User: The target is a bacterial pyridoxamine 5'-phosphate oxidase N-terminal domain-containing protein: MNLELVKAFMKEVGWGFLATSDGKKVGVRPMGSCVWMDNEVWCATSEGTEKTVQLRKIPYAEFCFCDKEGKHIRISGHCTISTNNDDKLRLYEAVPILKNYIKDPTVPHYLVIRMKPDRIRLMAEAGKGYEDIDVPK

The starting design is a 71-residue minibinder: PFDHLNSEEKLEAQIELMQAYENAMIDGDEGAAEEADELMQQVMQDAKDAGDDEAHDILLLNYVVLMAFFS

Structure prediction before any mutation:
Amino acid sequence: MNLELVKAFMKEVGWGFLATSDGKKVGVRPMGSCVWMDNEVWCATSEGTEKTVQLRKIPYAEFCFCDKEGKHIRISGHCTISTNNDDKLRLYEAVPILKNYIKDPTVPHYLVIRMKPDRIRLMAEAGKGYEDIDVPK
Amino acid sequence: PFDHLNSEEKLEAQIELMQAYENAMIDGDEGAAEEADELMQQVMQDAKDAGDDEAHDILLLNYVVLMAFFS
């Protein structure tokens, strides 16, 4: 398996789930702005949300993207929260849906979560188990 | 009350509501946020009631992305 299959599946499914933790509580929520950017997975978020608070305490998380047939991927890794306007503009241009509600991509409440993956797992078909996909270096 | 709008018009209405919701959330206006949220749900329901599954799927994706952005 290769990373291109992972990227294609993420695009096909359109949204996934992000799990975060602060060491006591776990949160999970859907994420619709996830794209592969360079060797990382990027998504948009607002300042002050549970996921931003938790990631600032424990900067490790996992995405899950699943389709209706049970095929899914799990991507885990180290996360940073970027306030960099270049990052924000890159994501804004890569994910057109953001333009529907973010008028100015330089507004301070718009943040980019950047995950550097350290493990990618694929269940290519329900009941077939997981296989590890090589993580880009 | 979006049953008189076609698919494209429903999407345009939703975009205006998404922007209103964002502004309300930034301003801390819980009442305005709740009103915009309720109207976005009505747009989705009207598409579903019209049997317009393609529009409903797009409207639902946009709604979930917005809610997740603020959650």

Where do they meet?

Advisor: The binder's helix 3 lies across the target's W15, P30, G32 and I97, placing binder F69 among target residues that include A44, T45, S46 and Y101. Helix 1 runs along the target's N100, Y101 and H109. All structures and outcomes here are computed, and none has been tested by experiment.

User: Each mutant is built on the current lead and compared with it, beginning with the starting design. What does I26→E do?

Advisor: It is predicted to leave binding about the same, so it is not kept. This helix 1 position rests against the target's H109 as either isoleucine or glutamate, suggesting it need not be hydrophobic. Binder Q19 also gains a hydrogen bond to the backbone of target N100.

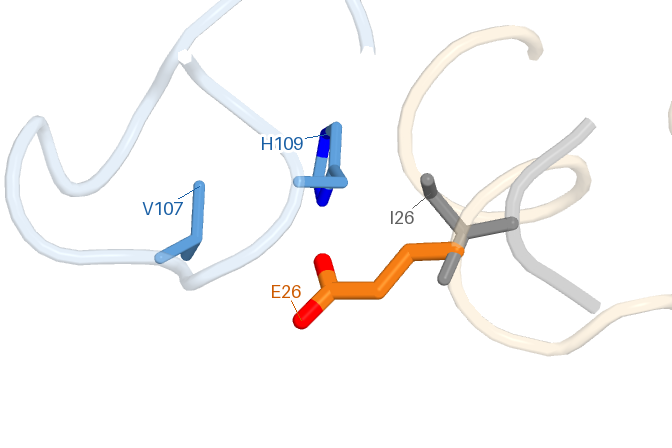
I26→E near the target's V107 and H109, with the old side chain gray, the new one orange and target residues blue. Here and below, any dashes link polar atoms that lie close in one sampled model; some don't hold up in repeat predictions, and the text doesn't count them.

User: What about F69→M?

Advisor: This substitution is predicted to weaken binding and is dropped. F69 nestles among the target's A44, T45, S46, Y101, I102, H109 and Y110, and its backbone hydrogen-bonds to that of S46. With methionine, the binder cannot be placed reliably. A flexible chain probably fills this pocket less well than a flat ring.

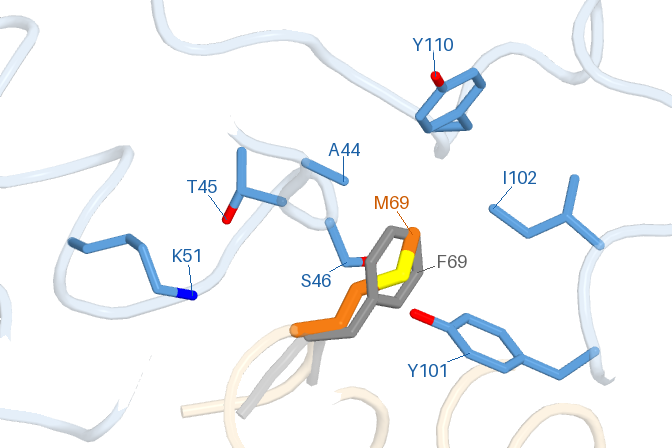
F69→M with the target's A44, T45, S46, K51, Y101, I102 and Y110.

User: And I15→V together with F69→M?

Advisor: The pair is expected to reduce affinity and is not kept. Binder I15, in helix 1, normally touches the target's N100, but this mutant has no dependable binding geometry. F69→M is already unfavorable alone, so the effect of the shorter valine is unresolved.

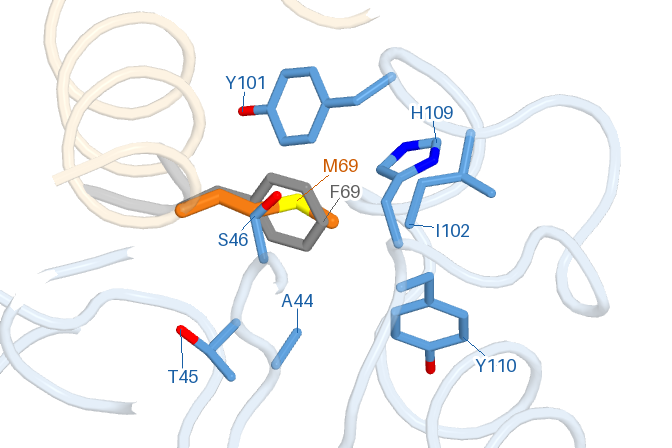
F69→M in the double mutant, with the target's A44, T45, S46, Y101, I102, H109 and Y110.

User: How does L66→K fare?

Advisor: Weaker binding is predicted, and leucine stays. L66, in helix 3, leans on the ring of the target's Y101, whereas lysine leaves the binder's position uncertain. A charged, flexible side chain may be a poor fit for that nonpolar contact.

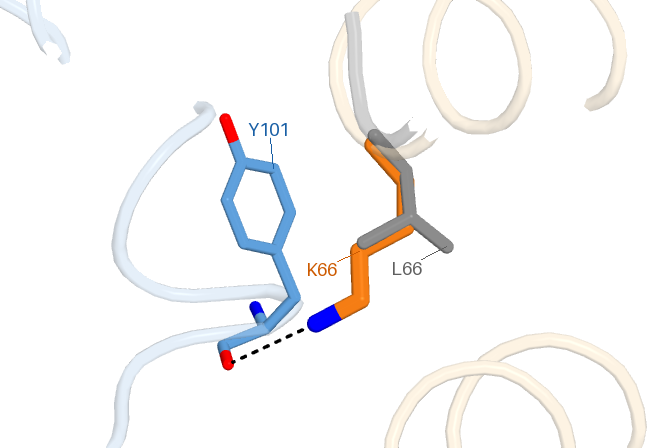
L66→K beside the target's Y101.

User: What happens with F69→Q?

Advisor: It is expected to reduce affinity, so the current lead stands. Glutamine yields no trustworthy arrangement to replace the ring's contacts around the target's S46 and Y101. Like methionine it lacks an aromatic face, and burying its polar amide may add a cost.

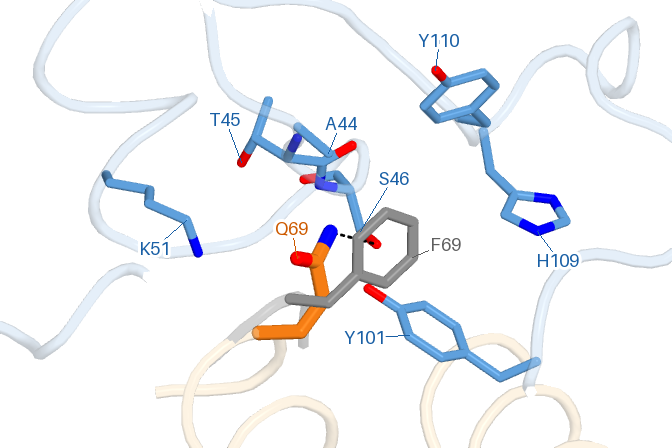
F69→Q with the target's A44, T45, S46, K51, Y101, H109 and Y110.

User: What of I26→L with L61→M?

Advisor: Predicted affinity hardly moves, and neither is adopted. Leucine at 26 keeps the contact with the target's H109. In helix 3, methionine at 61 still meets target W15 and also reaches G14, but these hydrophobic swaps bring no net benefit.

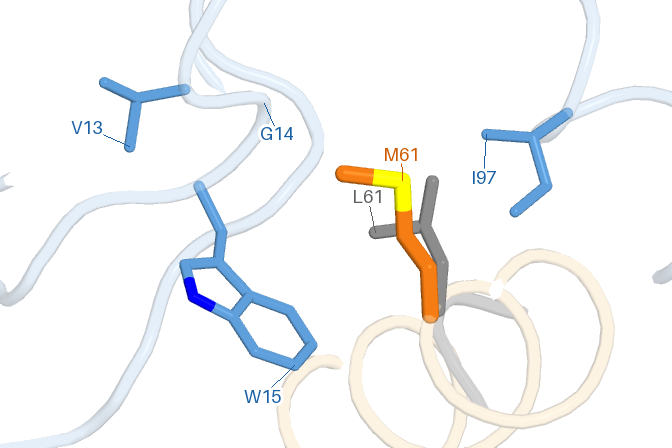
L61→M with the target's V13, G14, W15 and I97.

User: And L61→Q with F70→N?

Advisor: This mutant is predicted to strengthen binding and becomes the current lead. Binder L61 lies against the target's W15, while Q61 only grazes I97. Near the end of helix 3, F70 rests on target S46, while N70 just brushes S46 and T49. These lighter contacts do not explain the gain. Polar groups may suit partly exposed positions, but neither substitution can be credited alone.

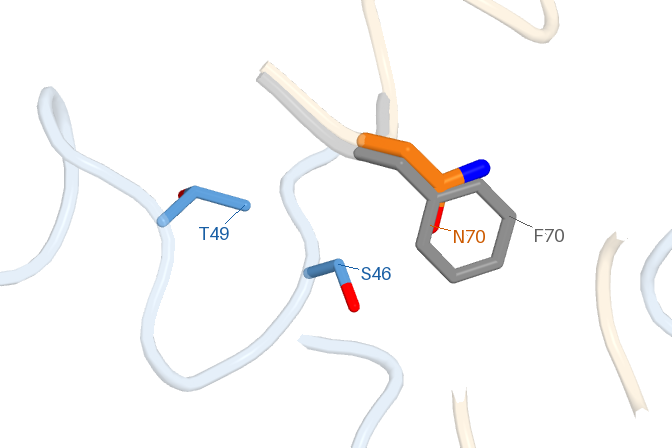
F70→N near the target's S46 and T49.

User: What does F69→I do on that background?

Advisor: It is predicted to weaken binding sharply and is discarded. The phenylalanine fills its pocket and makes backbone hydrogen bonds to the target's S46 and K51, but with isoleucine no convincing complex emerges. Taken with methionine and glutamine, this suggests that the ring's size and shape matter beyond hydrophobicity.

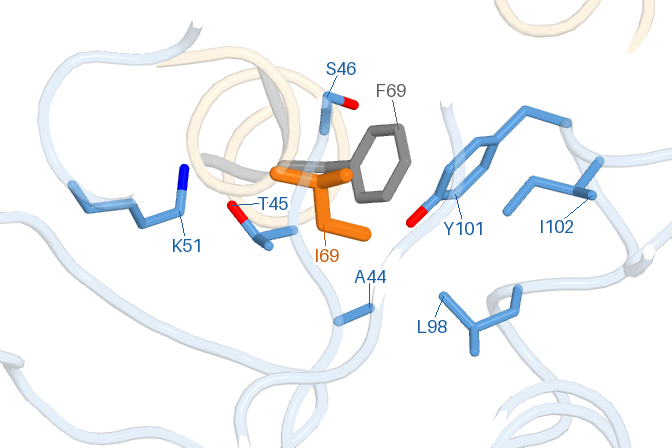
F69→I with the target's A44, T45, S46, K51, L98, Y101 and I102.

User: How about A68→G?

Advisor: It is expected to enhance affinity greatly, and it joins the current lead. Both residues hydrogen-bond through their backbone to the target's K51, so the differences lie elsewhere. Binder L60 now meets target W15, and Q61 touches target G14 and hydrogen-bonds to its backbone, although V65 loses contact with Y101. Glycine usually destabilizes a helix, but removing the methyl group here may let helix 3 settle more snugly.

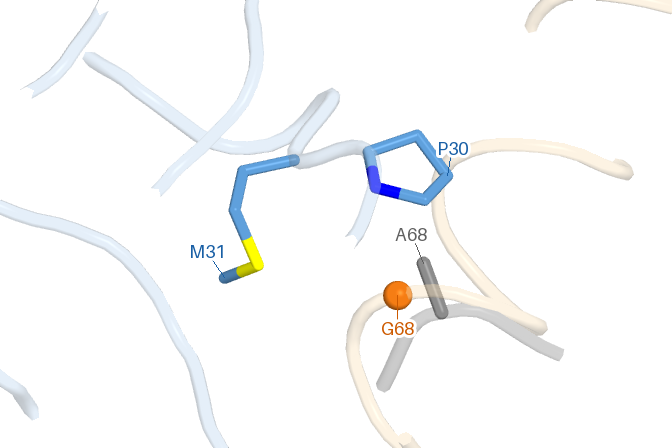
A68→G beside the target's P30 and M31.

User: What about L60→P with L66→I?

Advisor: A large loss of affinity is predicted, so both are dropped. Isoleucine at 66 still touches the target's Y101, but proline at 60 gives up the W15 contact, and Q61 loses its hold on target G14. Proline lacks the backbone NH that a helix relies on, making it the likelier cause, though the two are not separated.

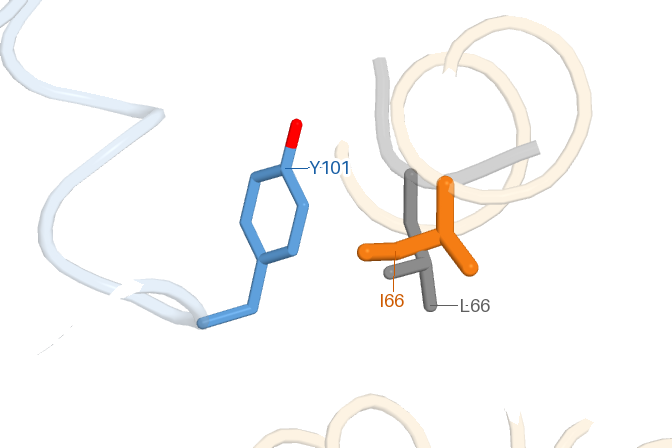
L66→I beside the target's Y101.

User: And K10→M?

Advisor: Binding is expected to stay much as it is, and lysine remains. Neither side chain makes lasting contact with the target from this spot in helix 1, which fits the indifferent result.

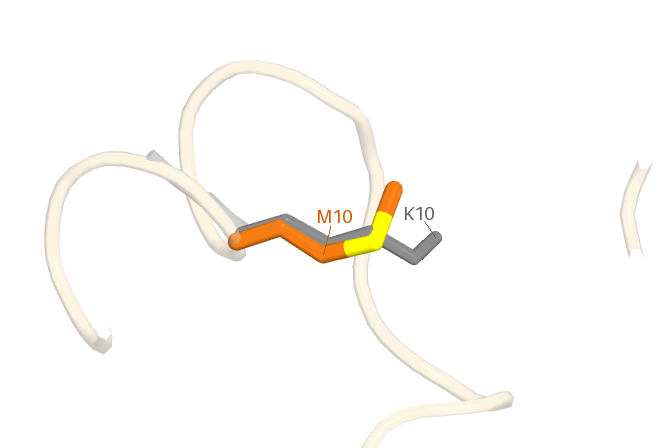
K10→M, with no target residue close enough to draw.

User: What is the effect of E22→M?

Advisor: This substitution is predicted to weaken binding substantially and is rejected. E22, in helix 1, lies against the target's Y101 and hydrogen-bonds to H109. Methionine keeps the Y101 contact, and binder V65 regains its own, but the hydrogen bond disappears. That polar link to the histidine seems to be worth more than the added packing.

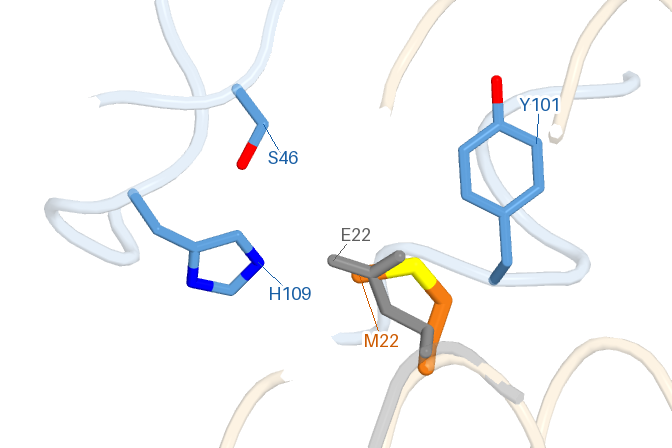
E22→M with the target's S46, Y101 and H109.

User: How does D57→A compare?

Advisor: No real change in affinity is predicted, so it is not carried forward. This helix 3 position has no persistent target contact as aspartate or alanine. Binder Q19 picks up a contact with target K103, without evident benefit.

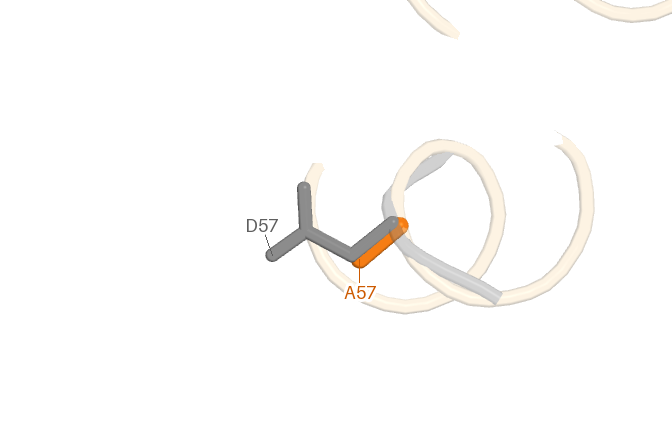
D57→A, with no target residue near enough to show.

User: And G68→F?

Advisor: It is expected to reduce affinity steeply, and glycine stays. The ring reaches the target's W15, P30 and M31, and binder V65 touches Y101, but the backbone bond from 68 to target K51 goes. So do the binder's Q19 bond to N100, E22 packing with Y101 and L60 contact with W15. The bulk probably wedges the binder out of position, consistent with glycine outperforming alanine.

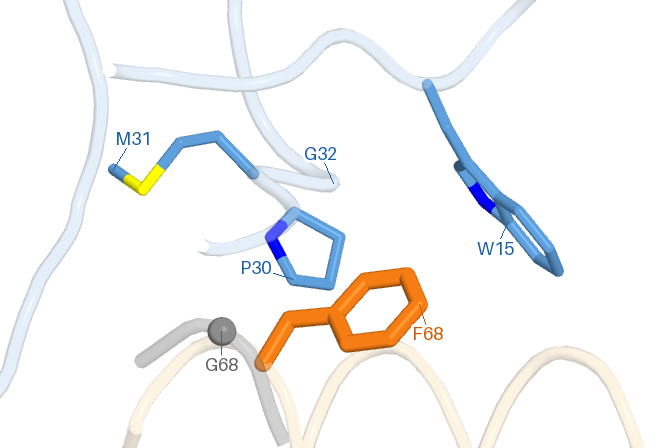
G68→F with the target's W15, P30, M31 and G32.

User: What does Q14→L do in the binder?

Advisor: Stronger binding is predicted, making this mutant the current lead. Neither residue at this helix 1 position holds a contact with the target. Elsewhere, binder Q61 settles against target I97, N62 hydrogen-bonds to N100, and V65 meets Y101 again. The effect looks indirect, perhaps because leucine steadies the packing of the binder's own helices.

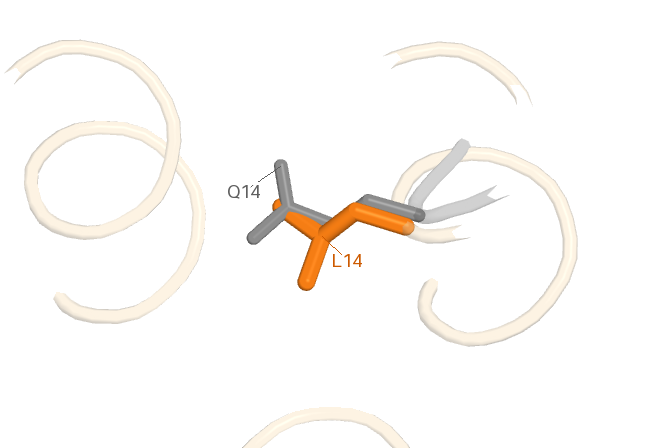
Q14→L, with no target residue within drawing range.

User: What about E22→M with L66→T?

Advisor: Together they are predicted to weaken binding markedly, and neither is kept. M22 again lacks the hydrogen bond to the target's H109, and the smaller threonine only skims Y101. Binder M18 also loses target N100, and Q61 loses its packing with G14. Since E22→M is very unfavorable alone, threonine's share is unclear.

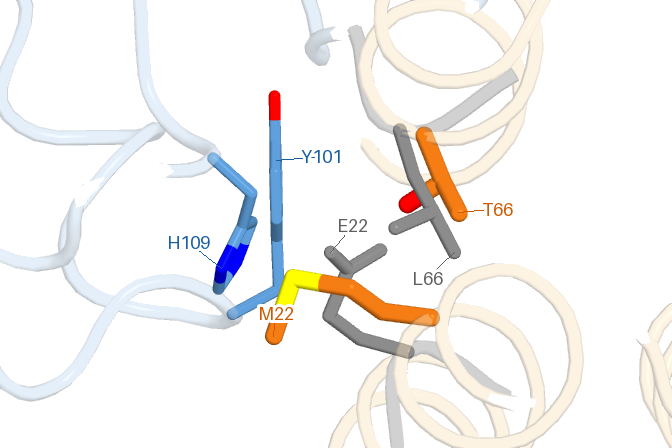
E22→M and L66→T with the target's Y101 and H109.

User: And P1→M with Q19→K?

Advisor: Expected affinity is essentially unchanged, so the current lead stands. The binder's first residue stays clear of the target either way. In helix 1, lysine trades Q19's hydrogen bond to the backbone of target N100 for packing against that residue, suggesting the bond is replaceable.

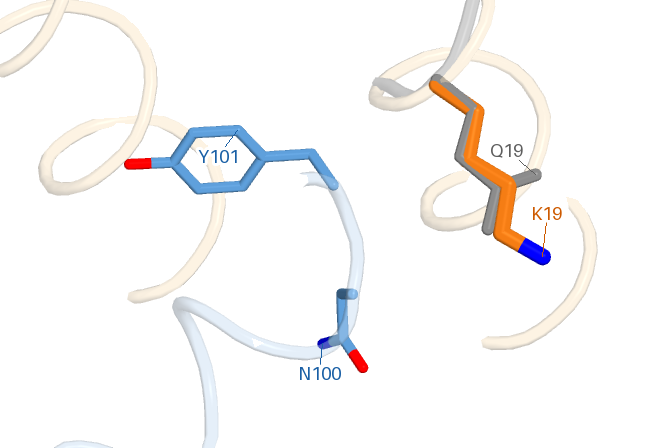
Q19→K with the target's N100 and Y101.

User: Which design comes out best overall?

Advisor: The one carrying Q14→L, L61→Q, A68→G and F70→N: PFDHLNSEEKLEALIELMQAYENAMIDGDEGAAEEADELMQQVMQDAKDAGDDEAHDILLQNYVVLMGFNS

It is predicted to bind far more strongly than the starting design, with a confidently modelled interface.

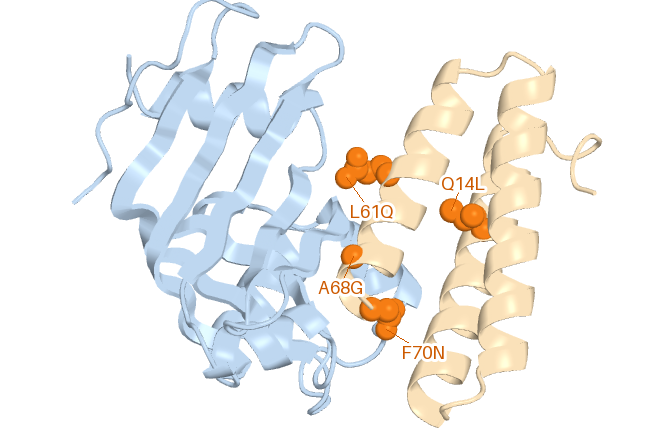
The final complex, with the target pale blue, the binder pale orange and the side chains that differ from the start as orange spheres.

User: So what does this target want from a binder?

Advisor: The predictions favor an aromatic anchor, F69, in the pocket around the target's A44, T45, S46, Y101, I102, H109 and Y110, with backbone hydrogen bonds to S46 and K51. Next to it they favor glycine at 68, where there seems to be little room. On helix 1, they favor E22 for its hydrogen bond to target H109.

Nonpolar binder side chains support these positions: L60 and V64 on the target's W15, and M18, V65 and L66 on Y101. Polar ones complete the modelled interface, with Q61 bonding to the backbones of target G14 and G32, and N62 to N100. Glutamine at 61 and asparagine at 70 are favored as a pair, and leucine at 14 appears to help indirectly. Binder positions 1, 10, 19, 26 and 57 seem tolerant of the substitutions tried.

The predictions argue against methionine, glutamine or isoleucine at 69, bulk at 68, lysine at 66, losing the hydrogen bond from 22 and, less certainly, proline within helix 3.